# Redesigning a nanobody against a YdeI/OmpD-associated protein

The target is a bacterial YdeI/OmpD-associated family protein.

Target sequence: MPGYLRQALEERGLMDAYQARPPYQRNDYVGWIDRAKRSETKVRQLEQMLDELATGDRYMKMPYHAKTAPGGNAPPGARASGLQC

Starting nanobody, numbered sequentially rather than by an antibody scheme: QWQLVESGGGLVQAGGSLRLSCTASGFTVSTLAMGWYRQTAGNEREWVAAITKYGVALYADSVKGRFTISRDNAKNTVYLQMNSLKPEDTAVYYCAALRASRDDDDYYELYWGQGTPVTVSS

The two are predicted to dock like this:
């Protein structure tokens, strides 16, 4: 977890919401934001993650349901990092 | 009409400090990400620092630990505190407003200030 991402989650009070996400979502958020080469992209992606954690009903702009997520909550046609095994 | 006005640039000795200010009119600085860029002759503008609409600061590696971006919402102003300045920090510094919000478009649009020159002498 890069320090700027930890700080963002803590300052917004969203660390618990982040930790409640499935591991693939947590890894995808961090990798997506950290891989951005342009600062404007990194800023937008960071703001999108924070917005989605705050509402709790989106993942990468797709619907997400935050109950006992047995894996059935992945949005249809989402680009899966489903090779995460 | 959006406007950004930078101030605080000047001549400083290496190792010195400057604080740049960027005052916005036409919009509220806390509603979008703000950034500082710099440019030397013959080169593209280089990103220096950004502050998200949530107040989270990001820095280029070349300035990390020496520069601090901050925001005063009451004054509608963004600051860049530059410490431990080096001759290679010599540039024209530009404030920018970033239109990189989540759902507005598929591209970034930058509103630029006029720039404030900074010269660091050795």
């Amino acid at each position: 977890m890069p320090g700027y991402l930890r700080q963002a989650l803590e300052e917004r009070g969203l660390m618990d919401a982040y930790q409640a996400r499935p591991p693939y979502q947590r890894n995808d958020y961090v990798g997506w934001i950290d891989r951005a080469k342009r600062s404007e992209t990194k800023v937008r992606q960071l703001e999108q993650m924070l917005d989605e954690l705050a509402t709790g009903d989106r993942y990468m702009k797709m619907p997400y349901h935050a109950k006992t997520a047995p894996g059935g909550n992945a949005p249809p046609g989402a680009r899966a990092s489903g090779l995460q095994c | 009409q959006w406007q950004l006005v930078e101030s605080g640039g000047g001549l400083v000795q290496a190792g010195g400090s400057l604080r740049l200010s960027c005052t916005a009119s036409g919009f509220t600085v806390s509603t979008l990400a703000m950034g500082w860029y710099r440019q030397t002759a013959g080169n593209e503008r280089e990103w220096v620092a950004a502050i998200t609409k949530y107040g989270v600061a990001l820095y280029a590696d070349s300035v990390k630990g020496r520069f601090t971006i901050s925001r005063d919402n009451a004054k509608n102003t963004v600051y860049l505190q530059m410490n431990s300045l080096k001759p290679e920090d010599t540039a024209v510094y530009y404030c920018a407003a970033l239109r990189a919000s989540r759902d507005d478009d598929d591209y970034y649009e930058l509103y630029w200030g006029q720039g404030t020159p900074v010269t660091v002498s050795s």

All structures and binding outcomes here are computed predictions, not measurements.

## G55L

The binder's G55, in CDR2, has no steady contact with the target. Does leucine here strengthen binding? No, predicted binding stays about the same, and glycine remains. L55 only grazes the target's E11, probably too lightly to matter.

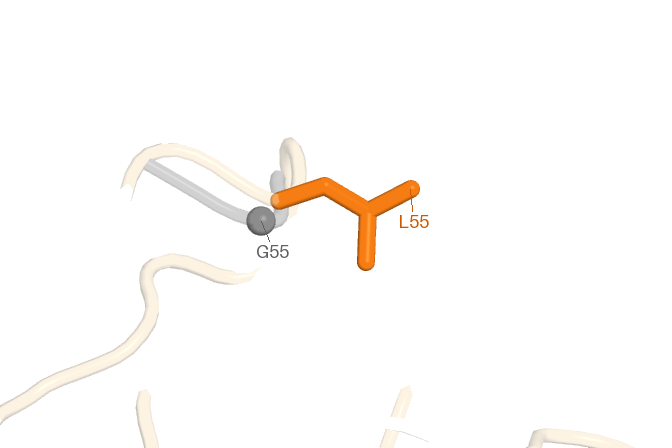
G55L is shown with the old residue in gray and the new in orange, and no target residue (blue in other close-ups) is near enough to draw. Dashes in these pictures mark polar contacts in a single prediction; the discussion ignores those that don't recur across predictions.

## K53H

In CDR2, K53 forms a salt bridge with target D51, rests against E47 and makes a backbone hydrogen bond to it. Is a histidine variant expected to keep, gain or lose binding? It is likely to lose binding, so lysine stays. The variant cannot be placed reliably on the target. Histidine, shorter and mostly uncharged, may be a poorer partner for these acidic residues.

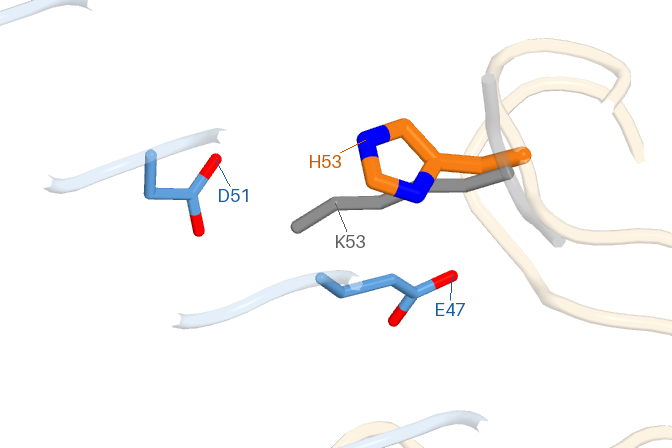
K53H is laid onto the earlier design's pose beside target E47 and D51.

## T52I

Next door, T52 leans on the target's E47. What happens to binding with isoleucine here? It likely goes up, making this the best design so far. I52 still touches E47 and also reaches V43 and L46, suggesting that a larger, nonpolar side chain suits this hydrophobic part of the target helix.

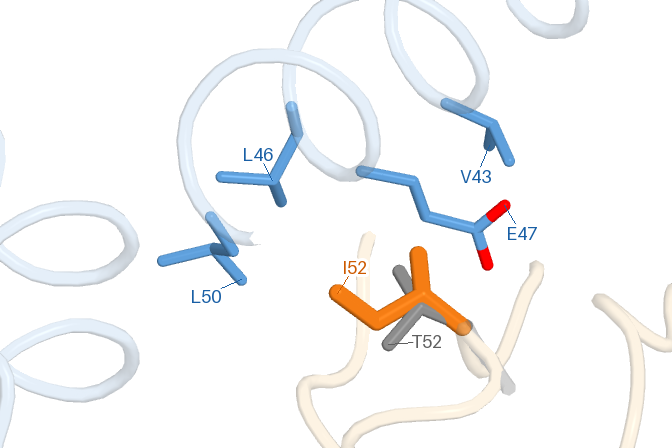
T52I is shown with target V43, L46, E47 and L50.

## D106L

In the best design so far, D106 in CDR3 forms a salt bridge with target R44. Does leucine strengthen binding? No, the prediction hardly moves, and aspartate stays. L106 has no steady target contact, so the salt bridge appears to contribute little.

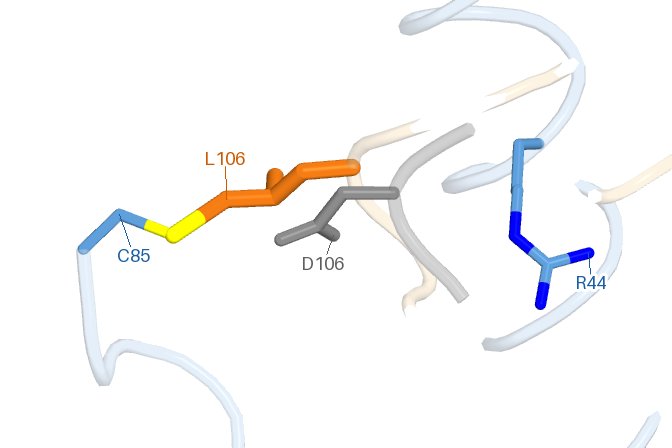
D106L is shown with target R44 and C85.

## L98G

L98, also in CDR3, lies against target E40. Should a glycine variant keep, gain or lose binding? It is predicted to lose a great deal, and is dropped. No dependable bound structure emerges, but removing the side chain plausibly leaves a gap at the interface and loosens the loop.

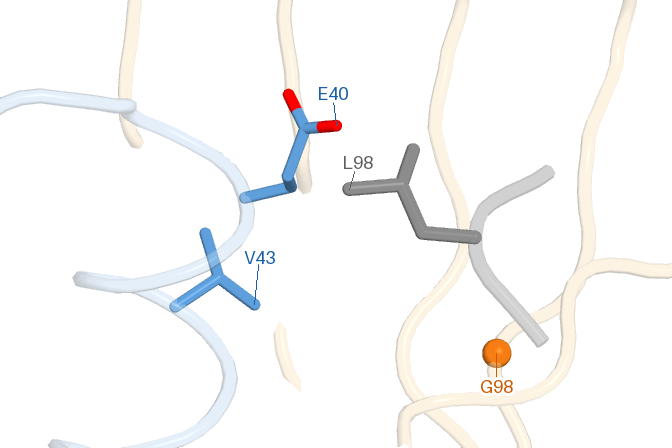
L98G is shown with target E40 and V43.

## I52K

The binder's I52 sits against target V43, L46 and E47. What happens to binding when it becomes lysine? It likely falls sharply, so isoleucine stays. The variant's placement is uncertain. Although lysine could in principle pair with E47, burying a charge beside V43 and L46 probably costs more than that would return.

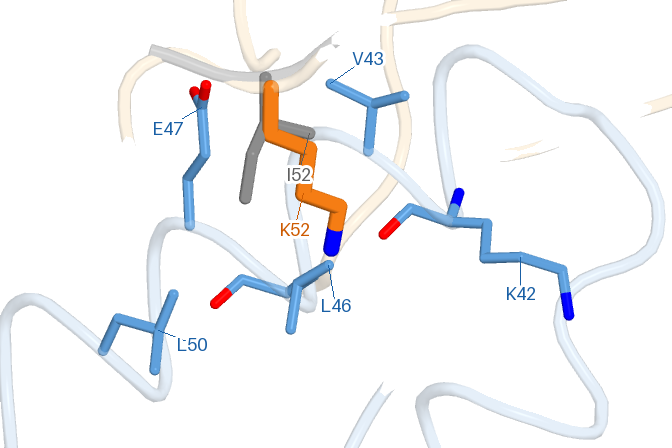
I52K is laid onto the earlier design's pose among target K42, V43, L46, E47 and L50.

## A33G

A33, in CDR1, only brushes target V43 and E47. Does trimming it to glycine strengthen binding? No, predicted binding gets weaker, and alanine is kept. The variant has no reliable pose, and such light contacts hardly explain the loss. Alanine may help hold the loop's shape.

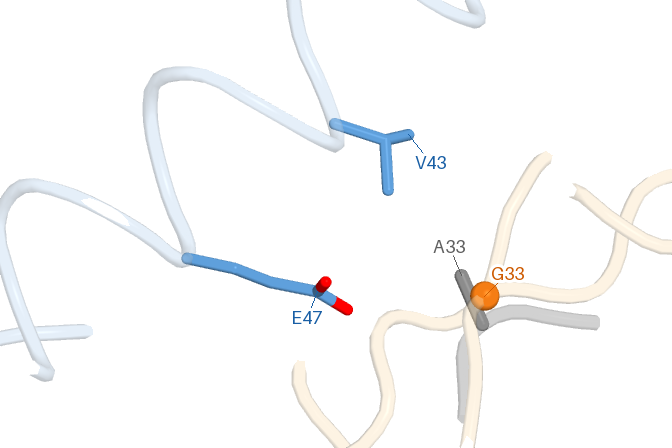
A33G is shown with target V43 and E47.

## L98I

This replacement swaps the binder's L98, which touches target E40, for its isomer isoleucine. Is the variant expected to keep, gain or lose binding? It is likely to keep it, and the best design so far is unchanged. I98 also rests on E40, so similar bulk seems to do the same job.

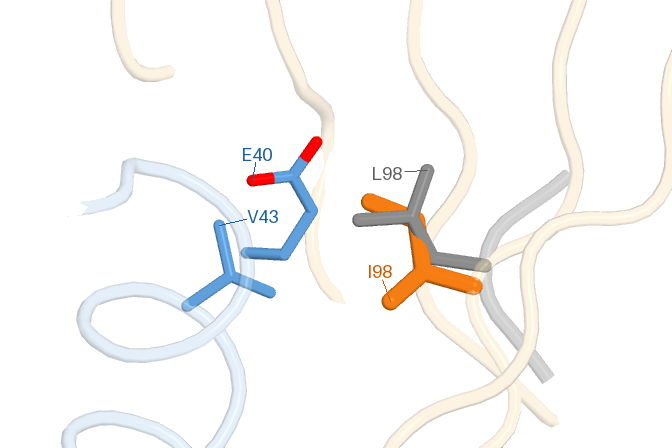
L98I is shown with target E40 and V43.

## Y54N

Y54, in CDR2, lies against target R12, E47 and L50 and hydrogen-bonds to D51. What happens to binding in the asparagine variant? It likely drops steeply, so tyrosine stays. There is no trustworthy pose to inspect. Asparagine can form hydrogen bonds, but probably lacks both the reach to D51 and the ring's broad packing surface.

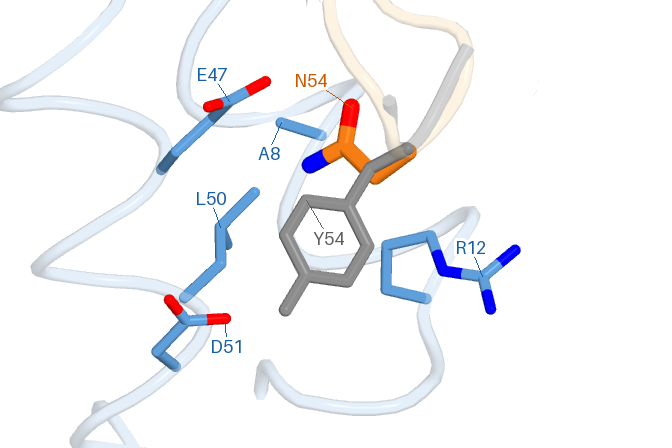
Y54N is laid onto the earlier design's pose near target A8, R12, E47, L50 and D51.

## L110F

L110, in CDR3, makes only glancing contact with target E40. Does the larger phenylalanine strengthen binding? No, modelled binding weakens, and leucine remains. F110 finds no steady target contact, and the binder's framework residue Y37 loses its hydrogen bond to E40. The ring may disturb its neighbors while adding nothing itself.

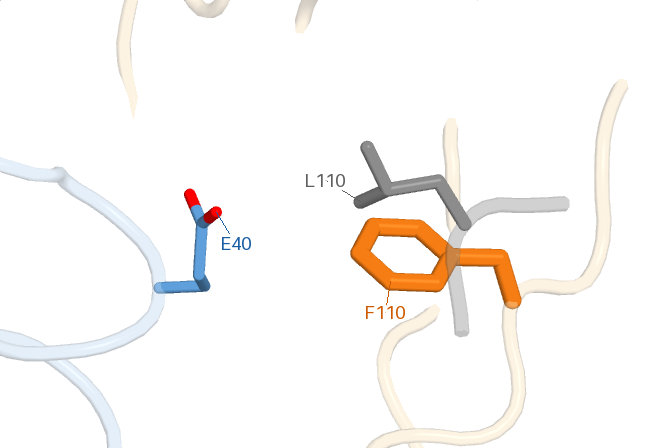
L110F is shown with target E40.

## Y54F

The binder's Y54 contacts target R12, E47 and L50 and hydrogen-bonds to D51. Should phenylalanine, the same ring without the hydroxyl, keep, gain or lose binding? It is likely to lose binding, so tyrosine is retained. The pose is uncertain, but the predicted loss is smaller than with asparagine, suggesting that ring and hydroxyl both contribute.

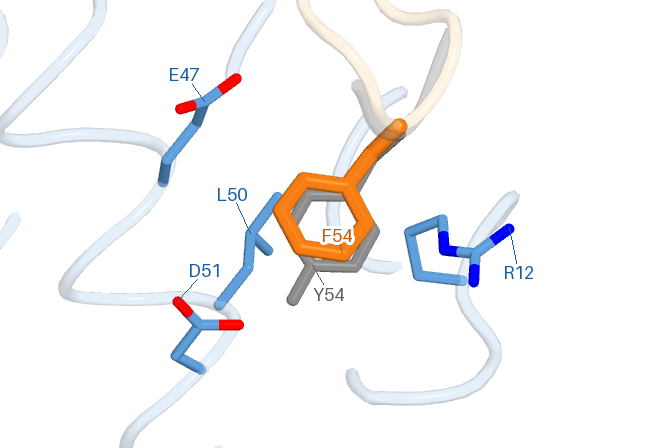
Y54F is shown with target R12, E47, L50 and D51.

## L58W

L58, in CDR2, nestles against target Y4 and V43. What happens to binding with tryptophan here? It likely goes far down, and the replacement is discarded. No convincing bound arrangement is found, perhaps because the double ring is too bulky for the space leucine occupies.

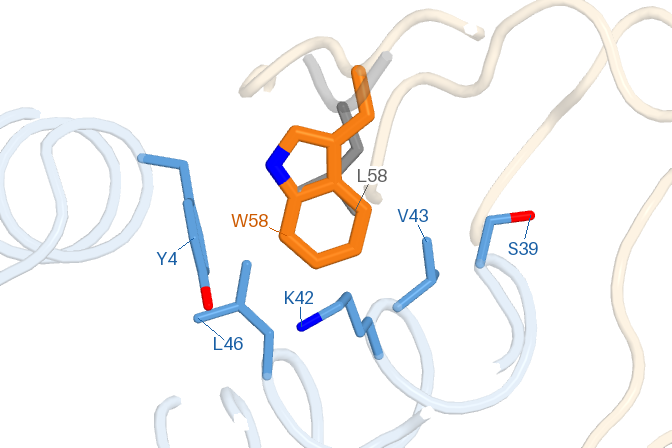
L58W is shown with target Y4, S39, K42, V43 and L46.

## V56T

V56, in CDR2, touches target A8. Does threonine, which trades one methyl group for a hydroxyl, strengthen binding? Yes, predicted binding strengthens greatly, and this becomes the best design so far.

T56 sits against target Q7 and A8 and hydrogen-bonds to E11. Elsewhere, the binder's Y37 switches its hydrogen bond from target E40 to S39. A backbone hydrogen bond to target R44 passes from binder D105 to D106, which also gains a salt bridge with target K61. The likely advantage is a polar partner for E11 in a valine-like shape, though the wider shifts may contribute.

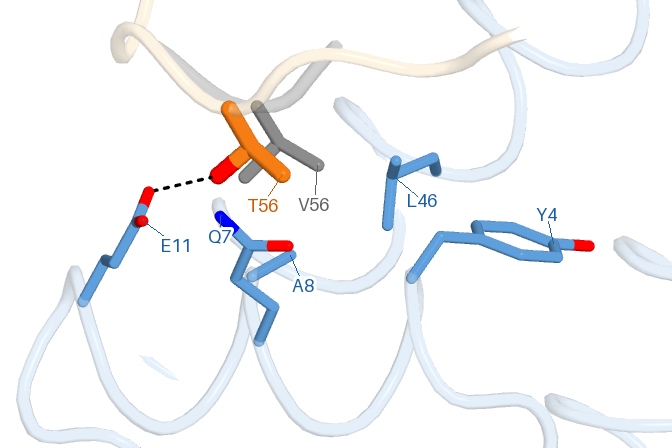
V56T is shown with target Y4, Q7, A8, E11 and L46.

## L98Y

The binder's L98 now contacts both E40 and V43 on the target. Is a tyrosine variant expected to keep, gain or lose binding? It is likely to gain, and is carried forward as the best design so far.

Y98 lies against S39, E40 and V43 and hydrogen-bonds to S39, while binder Y108 stops packing against E40. Taken with the glycine and isoleucine variants, this suggests that the position needs bulk and benefits from an added hydrogen bond.

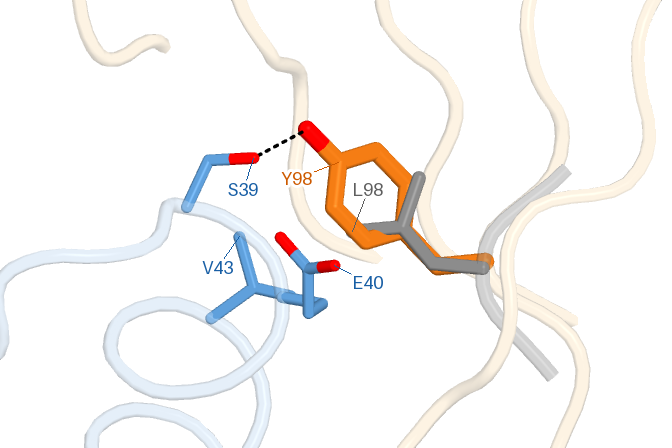
L98Y is shown with target S39, E40 and V43.

## T56V

The binder's T56 touches target Q7 and A8 and hydrogen-bonds to E11. What happens to binding if it returns to valine with Y98 in place? It likely goes down, so threonine stays.

V56 touches only A8. Binder L58 loses contact with target K42, while binder K53 regains a salt bridge with target D51 that the best design so far lacks. That bridge apparently cannot make up for the lost contacts, which supports a role for threonine's hydroxyl.

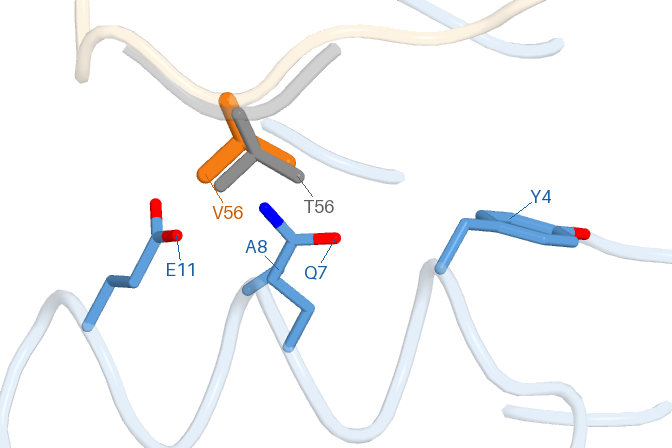
T56V is shown with target Y4, Q7, A8 and E11.

## D106Y

The binder's D106 now makes a backbone hydrogen bond to target R44 and a salt bridge with K61. Does tyrosine strengthen binding? No, computed binding stays about the same, and aspartate is kept.

Y106 rests on K61. Binder Y108 gains a backbone-to-backbone hydrogen bond with target E40, while binder I52 loses contact with target V43. As the leucine variant also suggests, the charge here seems dispensable.

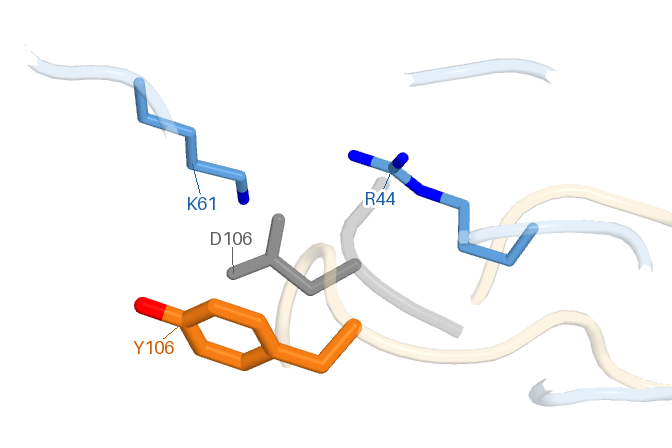
D106Y is shown with target R44 and K61.

## What this target wants from a binder

The best design overall carries T52I, V56T and L98Y. It is predicted to bind far better than the starting nanobody, with a confidently modelled interface.

Final sequence: QWQLVESGGGLVQAGGSLRLSCTASGFTVSTLAMGWYRQTAGNEREWVAAIIKYGTALYADSVKGRFTISRDNAKNTVYLQMNSLKPEDTAVYYCAAYRASRDDDDYYELYWGQGTPVTVSS

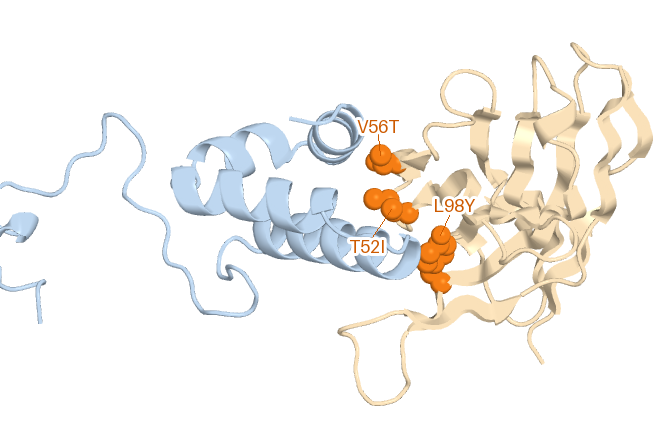
The final complex is shown with the target in pale blue, the binder in pale orange and the side chains from T52I, V56T and L98Y as orange spheres.

The predictions favor a binder that meets the target's helices mainly through CDR2 and CDR3, supported by framework Y37 and W47 at target S39.

In CDR2, they favor a nonpolar isoleucine at 52 against target V43 and L46, and a small, hydroxyl-bearing threonine at 56 for target E11. Position 54 does best with tyrosine, offering a ring for packing and a hydroxyl for target D51. Lysine is preferred to histidine at 53, beside target E47, even though its salt bridge is absent from the final model. At 58, a medium-sized leucine suits the space by target Y4.

In CDR3, the predictions favor bulk at 98, best supplied by a tyrosine that hydrogen-bonds to target S39. Binder Y108 covers target V43, R44 and E47, though no variant tests it. Position 106 is tolerant, accepting leucine or tyrosine with little predicted change.

The replacements to avoid, by these predictions, are lysine at 52, glycine at 33 or 98, large rings at 58 or 110, and those that strip the hydroxyl from 54 or 56.